# Designing a minibinder for a stress-response A/B barrel protein

An exposed aspartate stands out on this target. Close to it lie nonpolar side chains, and further along are a histidine, a glutamine and arginines. A binder here has to satisfy charge and greasy surface at once.

The target is a stress-response A/B barrel domain-containing protein from Rhodobacterales, and the binder is a small helical protein of 84 residues. All structures and outcomes below are a prediction model's output; no assay has tested them.

Target sequence: MIRHCVMLRLRPDHDPAELAAVMHGLDQVAARLPGCSAFVHGRNRDFEAKSPDHPYGFTLDFTSEPDLQRYAADDAHRRLGARLVALCVGGADGILVFDLEGPDPAG

Starting binder sequence: GESEEELKYAKFYAKIRTFNLLREGLITKEKLKEAFEIIEKLKSPEEVKEYMEELKKNLEKVSKEEAKKYIKENAEEYAQFYTF

This is the structural model for those sequences.
Amino acid sequence: MIRHCVMLRLRPDHDPAELAAVMHGLDQVAARLPGCSAFVHGRNRDFEAKSPDHPYGFTLDFTSEPDLQRYAADDAHRRLGARLVALCVGGADGILVFDLEGPDPAG
Amino acid sequence: GESEEELKYAKFYAKIRTFNLLREGLITKEKLKEAFEIIEKLKSPEEVKEYMEELKKNLEKVSKEEAKKYIKENAEEYAQFYTF
């Protein structure tokens, strides 16, 4: 299993309604695509004060690398990505992505 | 068919990874162009994986500033490789 983790350097003046719409759209993409699950999004509580530059993020689980690759190429996801870029300081440079390798949930 | 789609996705993802190496200043723009041409000619996801592993062994530190300038000058061509 791959846990896809995305953290956002949101512009201070971003539109919260647009952020919510993009998150809702990504949730719908995750629900539609095979091998995608566990979409979570929310505010970075930053309890240890270590990531003040990234106040928001989302995570998504993939059963395999091919499933992640399909997500990367999906047209709806790509259009949502463009909207996400517009919400961030430095555009794409304001977005951190890391992929954590985890155990398969079935086994 | 299904293997044809799997190869298509593997190639596209490999181009994303190669583009991000350029953004991080780990390959030259010349190497990026070479890599894109090679990736298009590969015949299986296994060949794509092998090529990408070889590419990662031959990284070099180059200017991020020059990479950003090149990307900006060619923004329409590379817009599709910003994914999250």

The aspartate is Asp93 of the target, and binder Arg23 forms a salt bridge with it. Binder helix 1 also lays Tyr9, Phe12 and Tyr13 along target residues Leu68 to Ala73. The binder's last residues, Tyr82, Thr83 and Phe84, reach His77, Val85, Ala92 and Ile95. Each variant is compared with the baseline, the best design so far, and replaces it only if predicted to be better.

## 1. Y9N

Q: Tyr9, on binder helix 1, packs against target Gln69, Arg70 and Ala73. What happens when asparagine takes its place?

A: The predicted effect is strongly positive, and Y9N joins the baseline. Asn9 keeps only the contact with Gln69. A compact, polar side chain may suit this polar edge better than a bulky ring, though the contact list alone doesn't explain so large a gain.

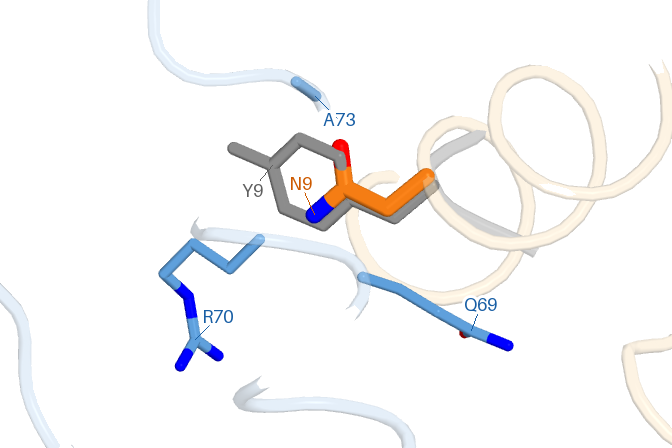
Y9N, with the old side chain in gray, the new one in orange, and target Gln69, Arg70 and Ala73 in blue. The close-ups each come from a single predicted structure, whose polar contacts are dashed; a bond that most other predictions lack is treated as absent in the text.

## 2. A10K, Y13K, R23K, F84M

Q: Three replacements fall on helix 1 and one at the chain's end. Ala10 grazes target Gln69, while Tyr13 packs on Gln69 and Ala72. Arg23 pairs with Asp93 and its side chain hydrogen-bonds to the backbone of Ala92. Phe84 packs on Leu84, Val85, Ala92 and Ile95, and its backbone bonds to His4, Tyr71 and His77. Can the interface absorb all four?

A: Predicted binding is far weaker, and the baseline stays. The model no longer places the binder reliably, so there are no new contacts to read. Lysine for Tyr13 puts a charge where an aromatic ring met Ala72, which may contribute, but the four effects can't be separated.

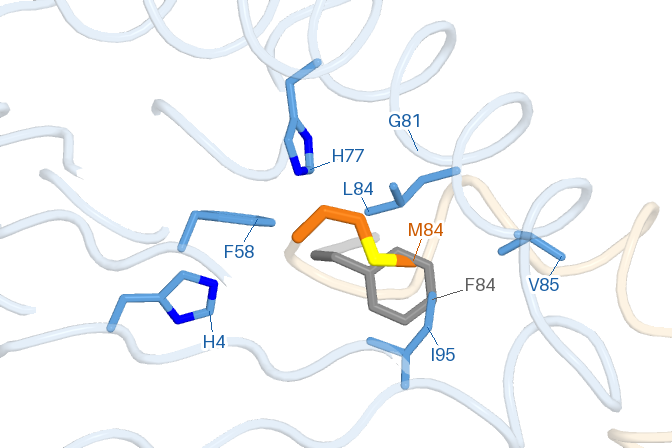
F84M beside target His4, Phe58, His77, Gly81, Leu84, Val85 and Ile95.

## 3. F84N

Q: Phe84 is the binder's final residue, with its ring among target Leu84, Val85, Ala92 and Ile95 and its backbone bonded to His4, Tyr71 and His77. How does asparagine do there?

A: The modelled interaction gets much weaker, so Phe84 remains. Asn84 touches only Ile95, the backbone hydrogen bonds are gone, and neighboring Thr83 loses His77. A small polar side chain is probably a poor match for nonpolar surroundings.

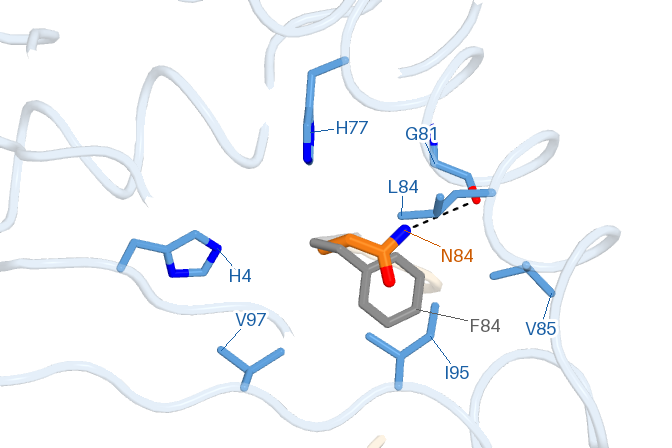
F84N near target His4, His77, Gly81, Leu84, Val85, Ile95 and Val97.

## 4. A10S

Q: Ala10, on helix 1, makes only a marginal contact with target Gln69. Does serine change anything?

A: Predicted affinity is essentially unchanged, and the baseline keeps alanine. Ser10 makes the same faint contact with Gln69. The two side chains are close in size, which likely explains the small effect.

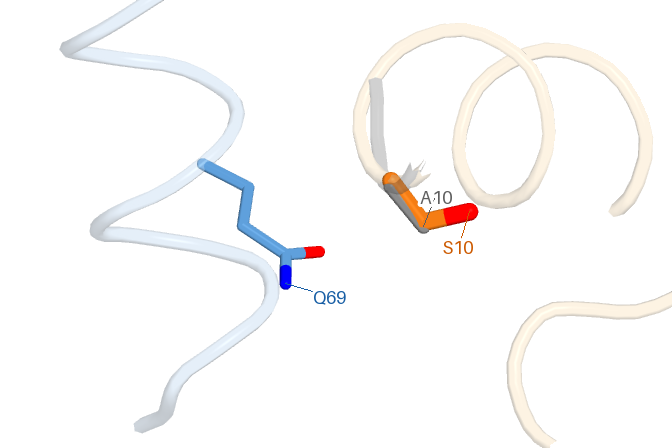
A10S facing target Gln69.

## 5. I16V, K56R, Y82L, T83V

Q: Ile16 on helix 1 grazes target Ala72, and Lys56 on helix 3 touches nothing. In the tail, Tyr82 packs on Ala92, and Thr83 on His77 and Arg78. What do these four replacements do together?

A: This variant is superior by the score, and all four replacements enter the baseline. Leu82 still packs on Ala92 and Val83 on His77, while positions 16 and 56 have no steady contact. Tyr13 gains Leu68. The contacts don't show which replacement matters.

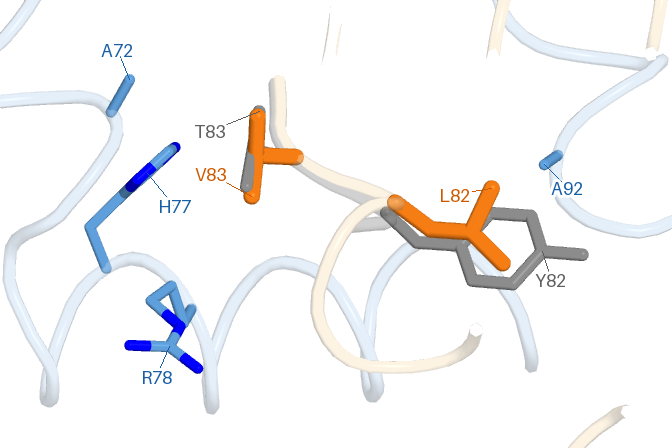
T83V and Y82L with target Ala72, His77, Arg78 and Ala92.

## 6. F12L

Q: Phe12, on helix 1, covers target Ala72, Ala73 and Arg78. Is leucine, also nonpolar but without a ring, an adequate stand-in?

A: Predicted binding is weaker, and Phe12 stays. Leu12 reaches only Ala73. Nearby, Asn9 loses Arg70, Val83 trades His77 for Ala82, and Phe84 gains Ala72 and Arg78 but loses its backbone bond to His4. The smaller side chain probably covers too little of the surface.

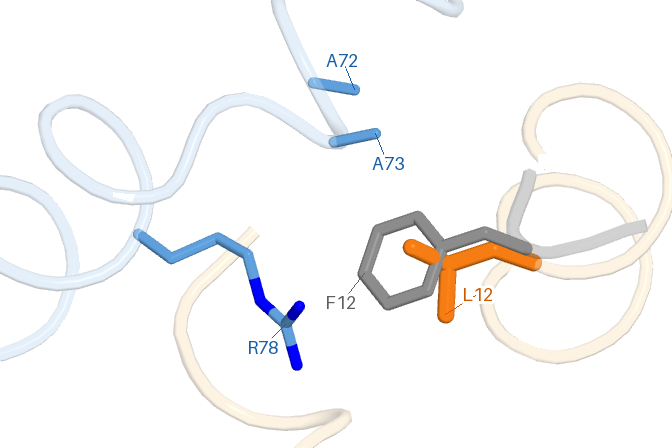
F12L against target Ala72, Ala73 and Arg78.

## 7. F12D, Y13F, R23K, F84W

Q: Phe12 packs on target Ala72, Ala73 and Arg78, and Tyr13 on Leu68, Gln69 and Ala72. Arg23 pairs with Asp93 and also contacts Ala92, while Phe84 packs on Gly81, Val85, Ala92 and Ile95. What if all four change at once?

A: The predicted effect is strongly negative, so none is kept. The model gives no dependable placement, and hence no new contacts. Aspartate for Phe12 sets a charge against two alanines, a plausible cost, though the other three replacements may share the blame.

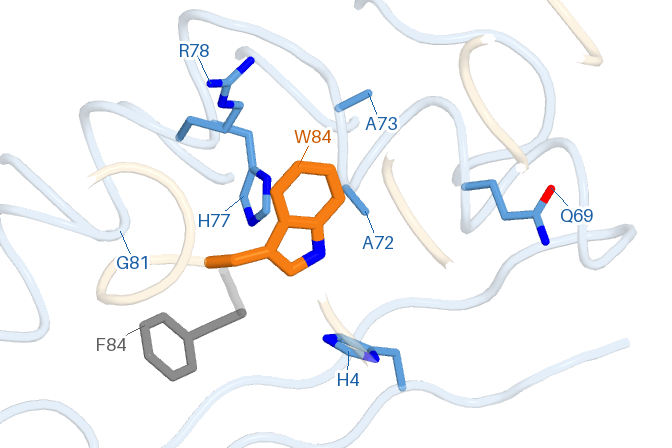
F84W, laid onto the earlier design's pose, near target His4, Gln69, Ala72, Ala73, His77, Arg78 and Gly81.

## 8. F81Y

Q: Phe81, on helix 4, has no steady contact with the target. Does an added hydroxyl group matter?

A: The score barely moves, and the baseline keeps phenylalanine. Tyr81 also touches nothing. Elsewhere, Asn9 loses Arg70, Val83 loses His77, and Phe84 loses its backbone bond to His4. The position's distance from the target probably explains its tolerance.

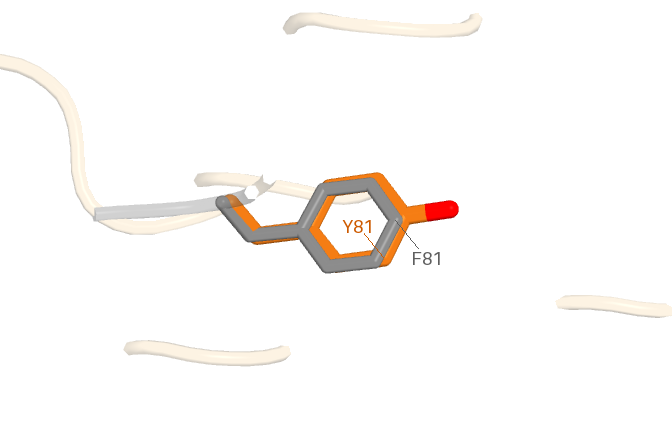
F81Y, with no target residue close enough to be drawn.

## 9. F84A

Q: The ring of Phe84 packs on target Gly81, Val85, Ala92 and Ile95, and its backbone bonds to His4, Tyr71 and His77. What does alanine leave behind?

A: Predicted affinity decreases, and Phe84 is retained. Ala84 still packs on Ile95 and keeps the backbone bond to His4, but not those to Tyr71 and His77. Leu82 also loses Ala92. Alanine is nonpolar but probably too small to fill the space.

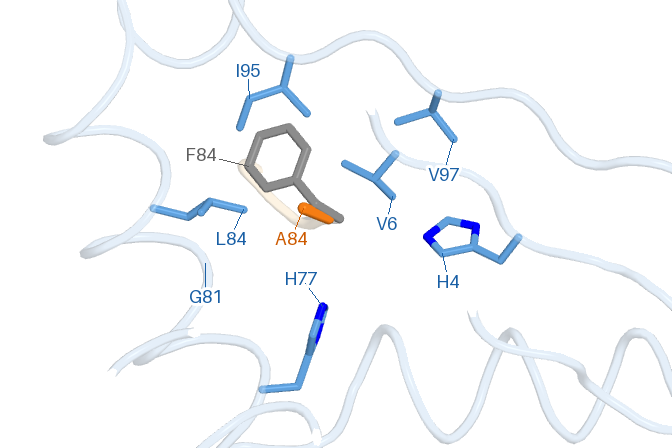
F84A near target His4, Val6, His77, Gly81, Leu84, Ile95 and Val97.

## 10. E6L, F19V, A67M, F81Y

Q: Glu6, on helix 1, packs on target Pro66. Phe19 on the same helix and Ala67 and Phe81 on helix 4 touch nothing. What comes of replacing all four?

A: The modelled interaction gets stronger, and all four replacements join the baseline. Leu6 only grazes Pro66 and Arg70. Lys68 now packs on Asp93 and forms a salt bridge with it, while Arg23 gives up its contacts with Ala92. The new pairing of opposite charges may help, but no single replacement can be credited.

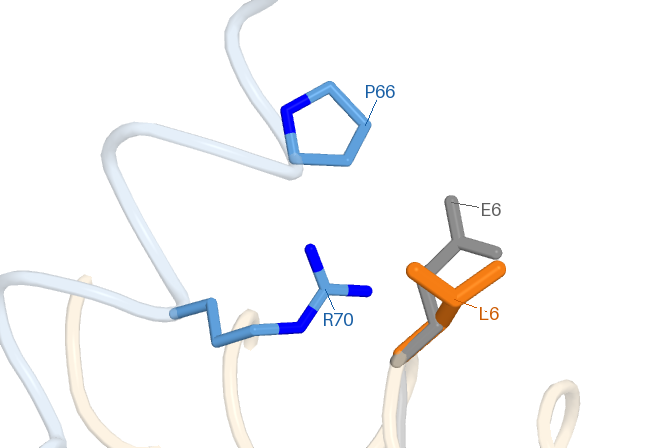
E6L with target Pro66 and Arg70.

## 11. N9E, F12H, K68M, K72R

Q: Asn9 packs on target Gln69 and Arg70, and Phe12 on Ala72, Ala73 and Arg78. On helix 4, Lys68 and Lys72 both form salt bridges with Asp93. How does the interface respond to this set?

A: The variant is inferior by the score, and the baseline stands. Glu9 gains a salt bridge with Arg70, but His12 reaches only Ala73, Met68 packs on Asp93 without pairing, and Arg72 just grazes it. Val83 gains Ala72 and Arg78, while Phe84 loses its bond to His4. Weaker charge pairing at Asp93 may be part of the cause.

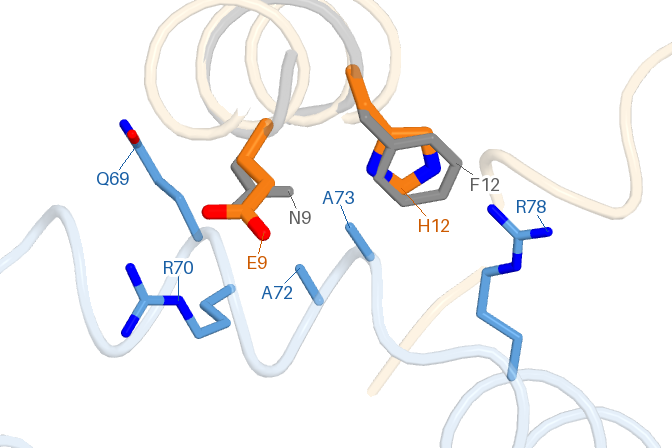
N9E and F12H with target Gln69, Arg70, Ala72, Ala73 and Arg78.

## 12. G1N, K15M, S63D, L82E

Q: Gly1, Lys15 and Ser63 are all clear of the target, and Leu82 in the tail only brushes Ala92. Does this group shift the prediction?

A: No real change is predicted, so the baseline is kept. Glu82 packs on Ala92, Val83 gains Ala72 and Arg78, and Lys68 loses its salt bridge with Asp93. Three of the four positions never meet the target, which probably accounts for much of the indifference.

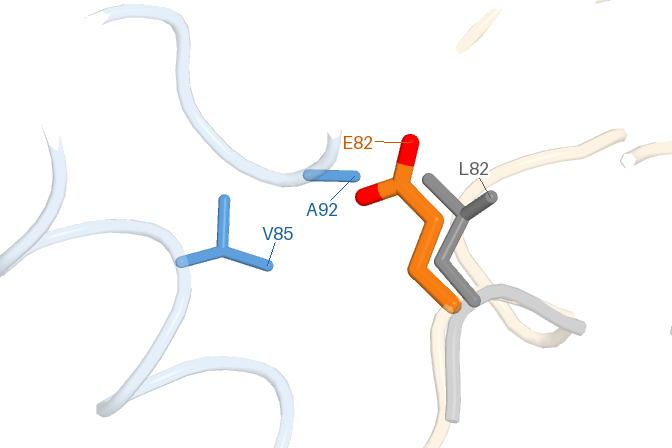
L82E with target Val85 and Ala92.

## 13. Y13L, L82T, V83I, F84N

Q: Tyr13 packs on target Leu68, Gln69 and Ala72, Leu82 grazes Ala92, and Val83 packs on His77. Phe84 fills its place by Gly81, Val85, Ala92 and Ile95. What follows when all four are replaced?

A: Predicted binding is far weaker, and nothing is carried forward. Leu13 keeps only Gln69, Thr82 meets Val85, and Ile83 moves to Ala72. Asn84 retains backbone bonds to Tyr71 and His77, and its side chain bonds to the backbone of Gly81, but it loses Val85, Ala92 and Ile95. Asn9 gains Ala73, and Arg17 pairs with Glu65. Lost nonpolar packing at position 84 is a likely contributor.

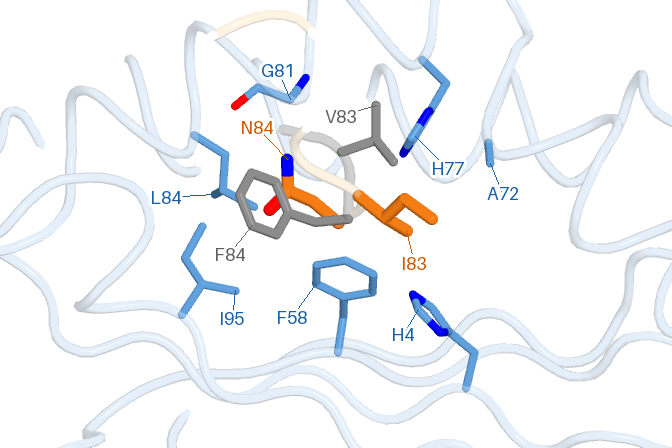
F84N and V83I near target His4, Phe58, Ala72, His77, Gly81, Leu84 and Ile95.

## 14. A10S, F12Y, Y13F, K41T

Q: Ala10 grazes target Gln69, Phe12 packs on Ala72, Ala73 and Arg78, and Tyr13 on Leu68, Gln69 and Ala72. Lys41, on helix 2, touches nothing. Do these mostly modest replacements matter?

A: The predicted effect is negative, and the baseline holds. Yet Tyr12 keeps its packing and adds a hydrogen bond to Arg78, while Phe13 and Ser10 keep their contacts. The recorded losses are Asn9 with Arg70 and Phe84 with Gly81. The contacts don't convincingly explain the drop.

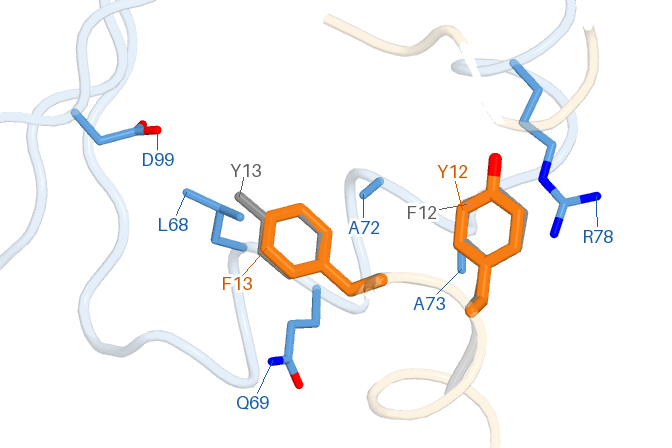
F12Y and Y13F with target Leu68, Gln69, Ala72, Ala73, Arg78 and Asp99.

## 15. S63D

Q: Ser63 sits in a loop away from the target. Does a negative charge there have any influence?

A: Predicted affinity stays about level, and serine remains. Asp63 has no steady contact either, though Phe84 loses its backbone bond to His4. Lack of contact is the simplest explanation.

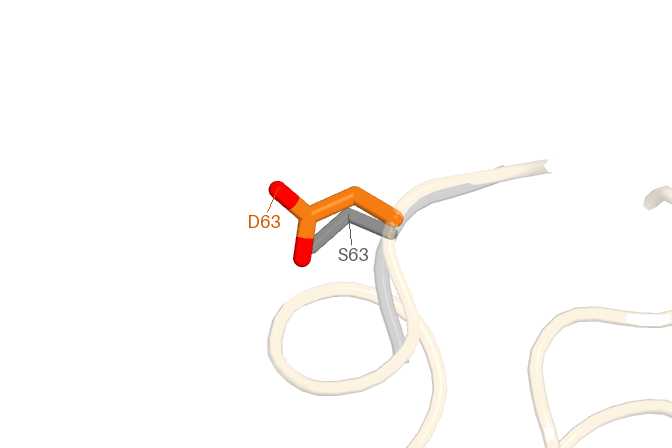
S63D, with no target residue near enough to be drawn.

## 16. N9Y, Y13W, E24R, K68E

Q: Asn9 packs on target Gln69 and Arg70, Tyr13 on Leu68, Gln69 and Ala72, and Lys68 pairs with Asp93. Glu24 touches nothing. What does this combination do?

A: The modelled interaction gets much weaker, and the baseline is unchanged. With no trustworthy placement, new contacts can't be described. Glutamate at 68 would set like charges together near Asp93, one possible factor among four.

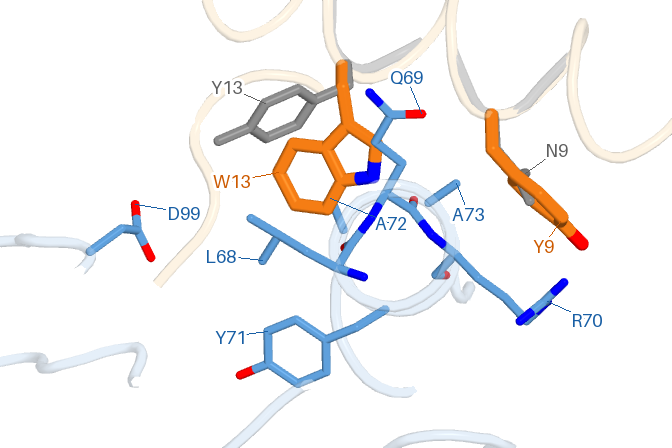
Y13W and N9Y, laid onto the earlier design's pose, by target Leu68, Gln69, Arg70, Tyr71, Ala72, Ala73 and Asp99.

## 17. L22A

Q: Leu22, on helix 1, has no steady contact with the target. Is its bulk needed?

A: The prediction is nearly the same, and leucine stays. Ala22 makes no contact, Val83 gains Arg78, and Phe84 loses Gly81. A position this detached from the target probably has little direct say in binding.

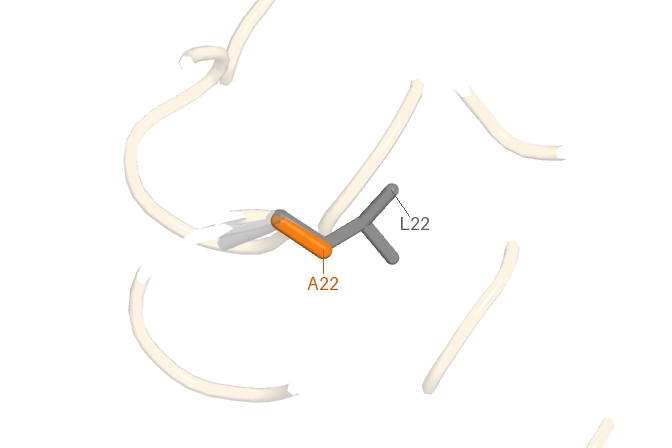
L22A, with no target residue close enough to be drawn.

## The overall best

The best design is the variant from section 10, which also carries the replacements from sections 1 and 5. Its predicted binding is far stronger than the starting design's.

Best binder sequence: GESEELLKNAKFYAKVRTVNLLREGLITKEKLKEAFEIIEKLKSPEEVKEYMEELRKNLEKVSKEEMKKYIKENAEEYAQYLVF

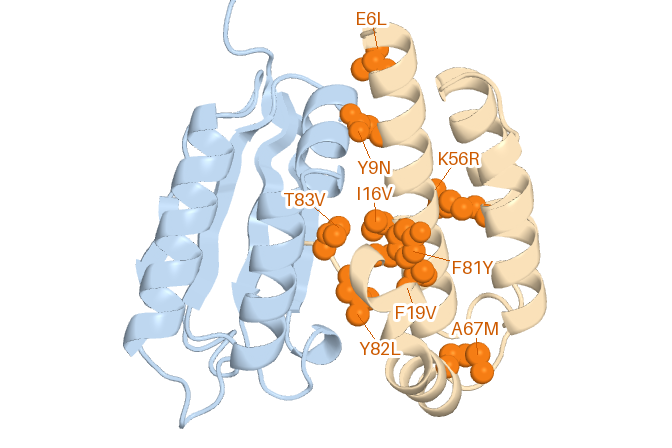
The whole complex, with the target in pale blue, the binder in pale orange, and side chains that differ from the start as orange spheres.

## What this target wants from a binder

The predictions most clearly favor phenylalanine at binder position 84, against the nonpolar surface around target Val85, Ala92 and Ile95. Asparagine and alanine each lose ground there on their own, so small or polar side chains are best avoided. Methionine and tryptophan appear only in failing groups, which leaves them unsettled.

Position 12 favors phenylalanine over Ala72, Ala73 and Arg78. Leucine alone is worse, while aspartate, histidine and tyrosine appear only in groups that do worse. Tyrosine at 13 looks worth keeping, but it was never tested alone. At position 9, asparagine clearly beats tyrosine in the starting design, and a compact polar side chain seems to suit Gln69 and Arg70.

Around Asp93, positive side chains at 23, 68 and 72 make chemical sense, and negative ones are a risk. The evidence comes only from groups, however, and one variant lost the Lys68 salt bridge without a clear penalty. Positions 22, 63 and 81, away from the target, tolerate the single replacements tried, so they offer room for change but little predicted gain in themselves.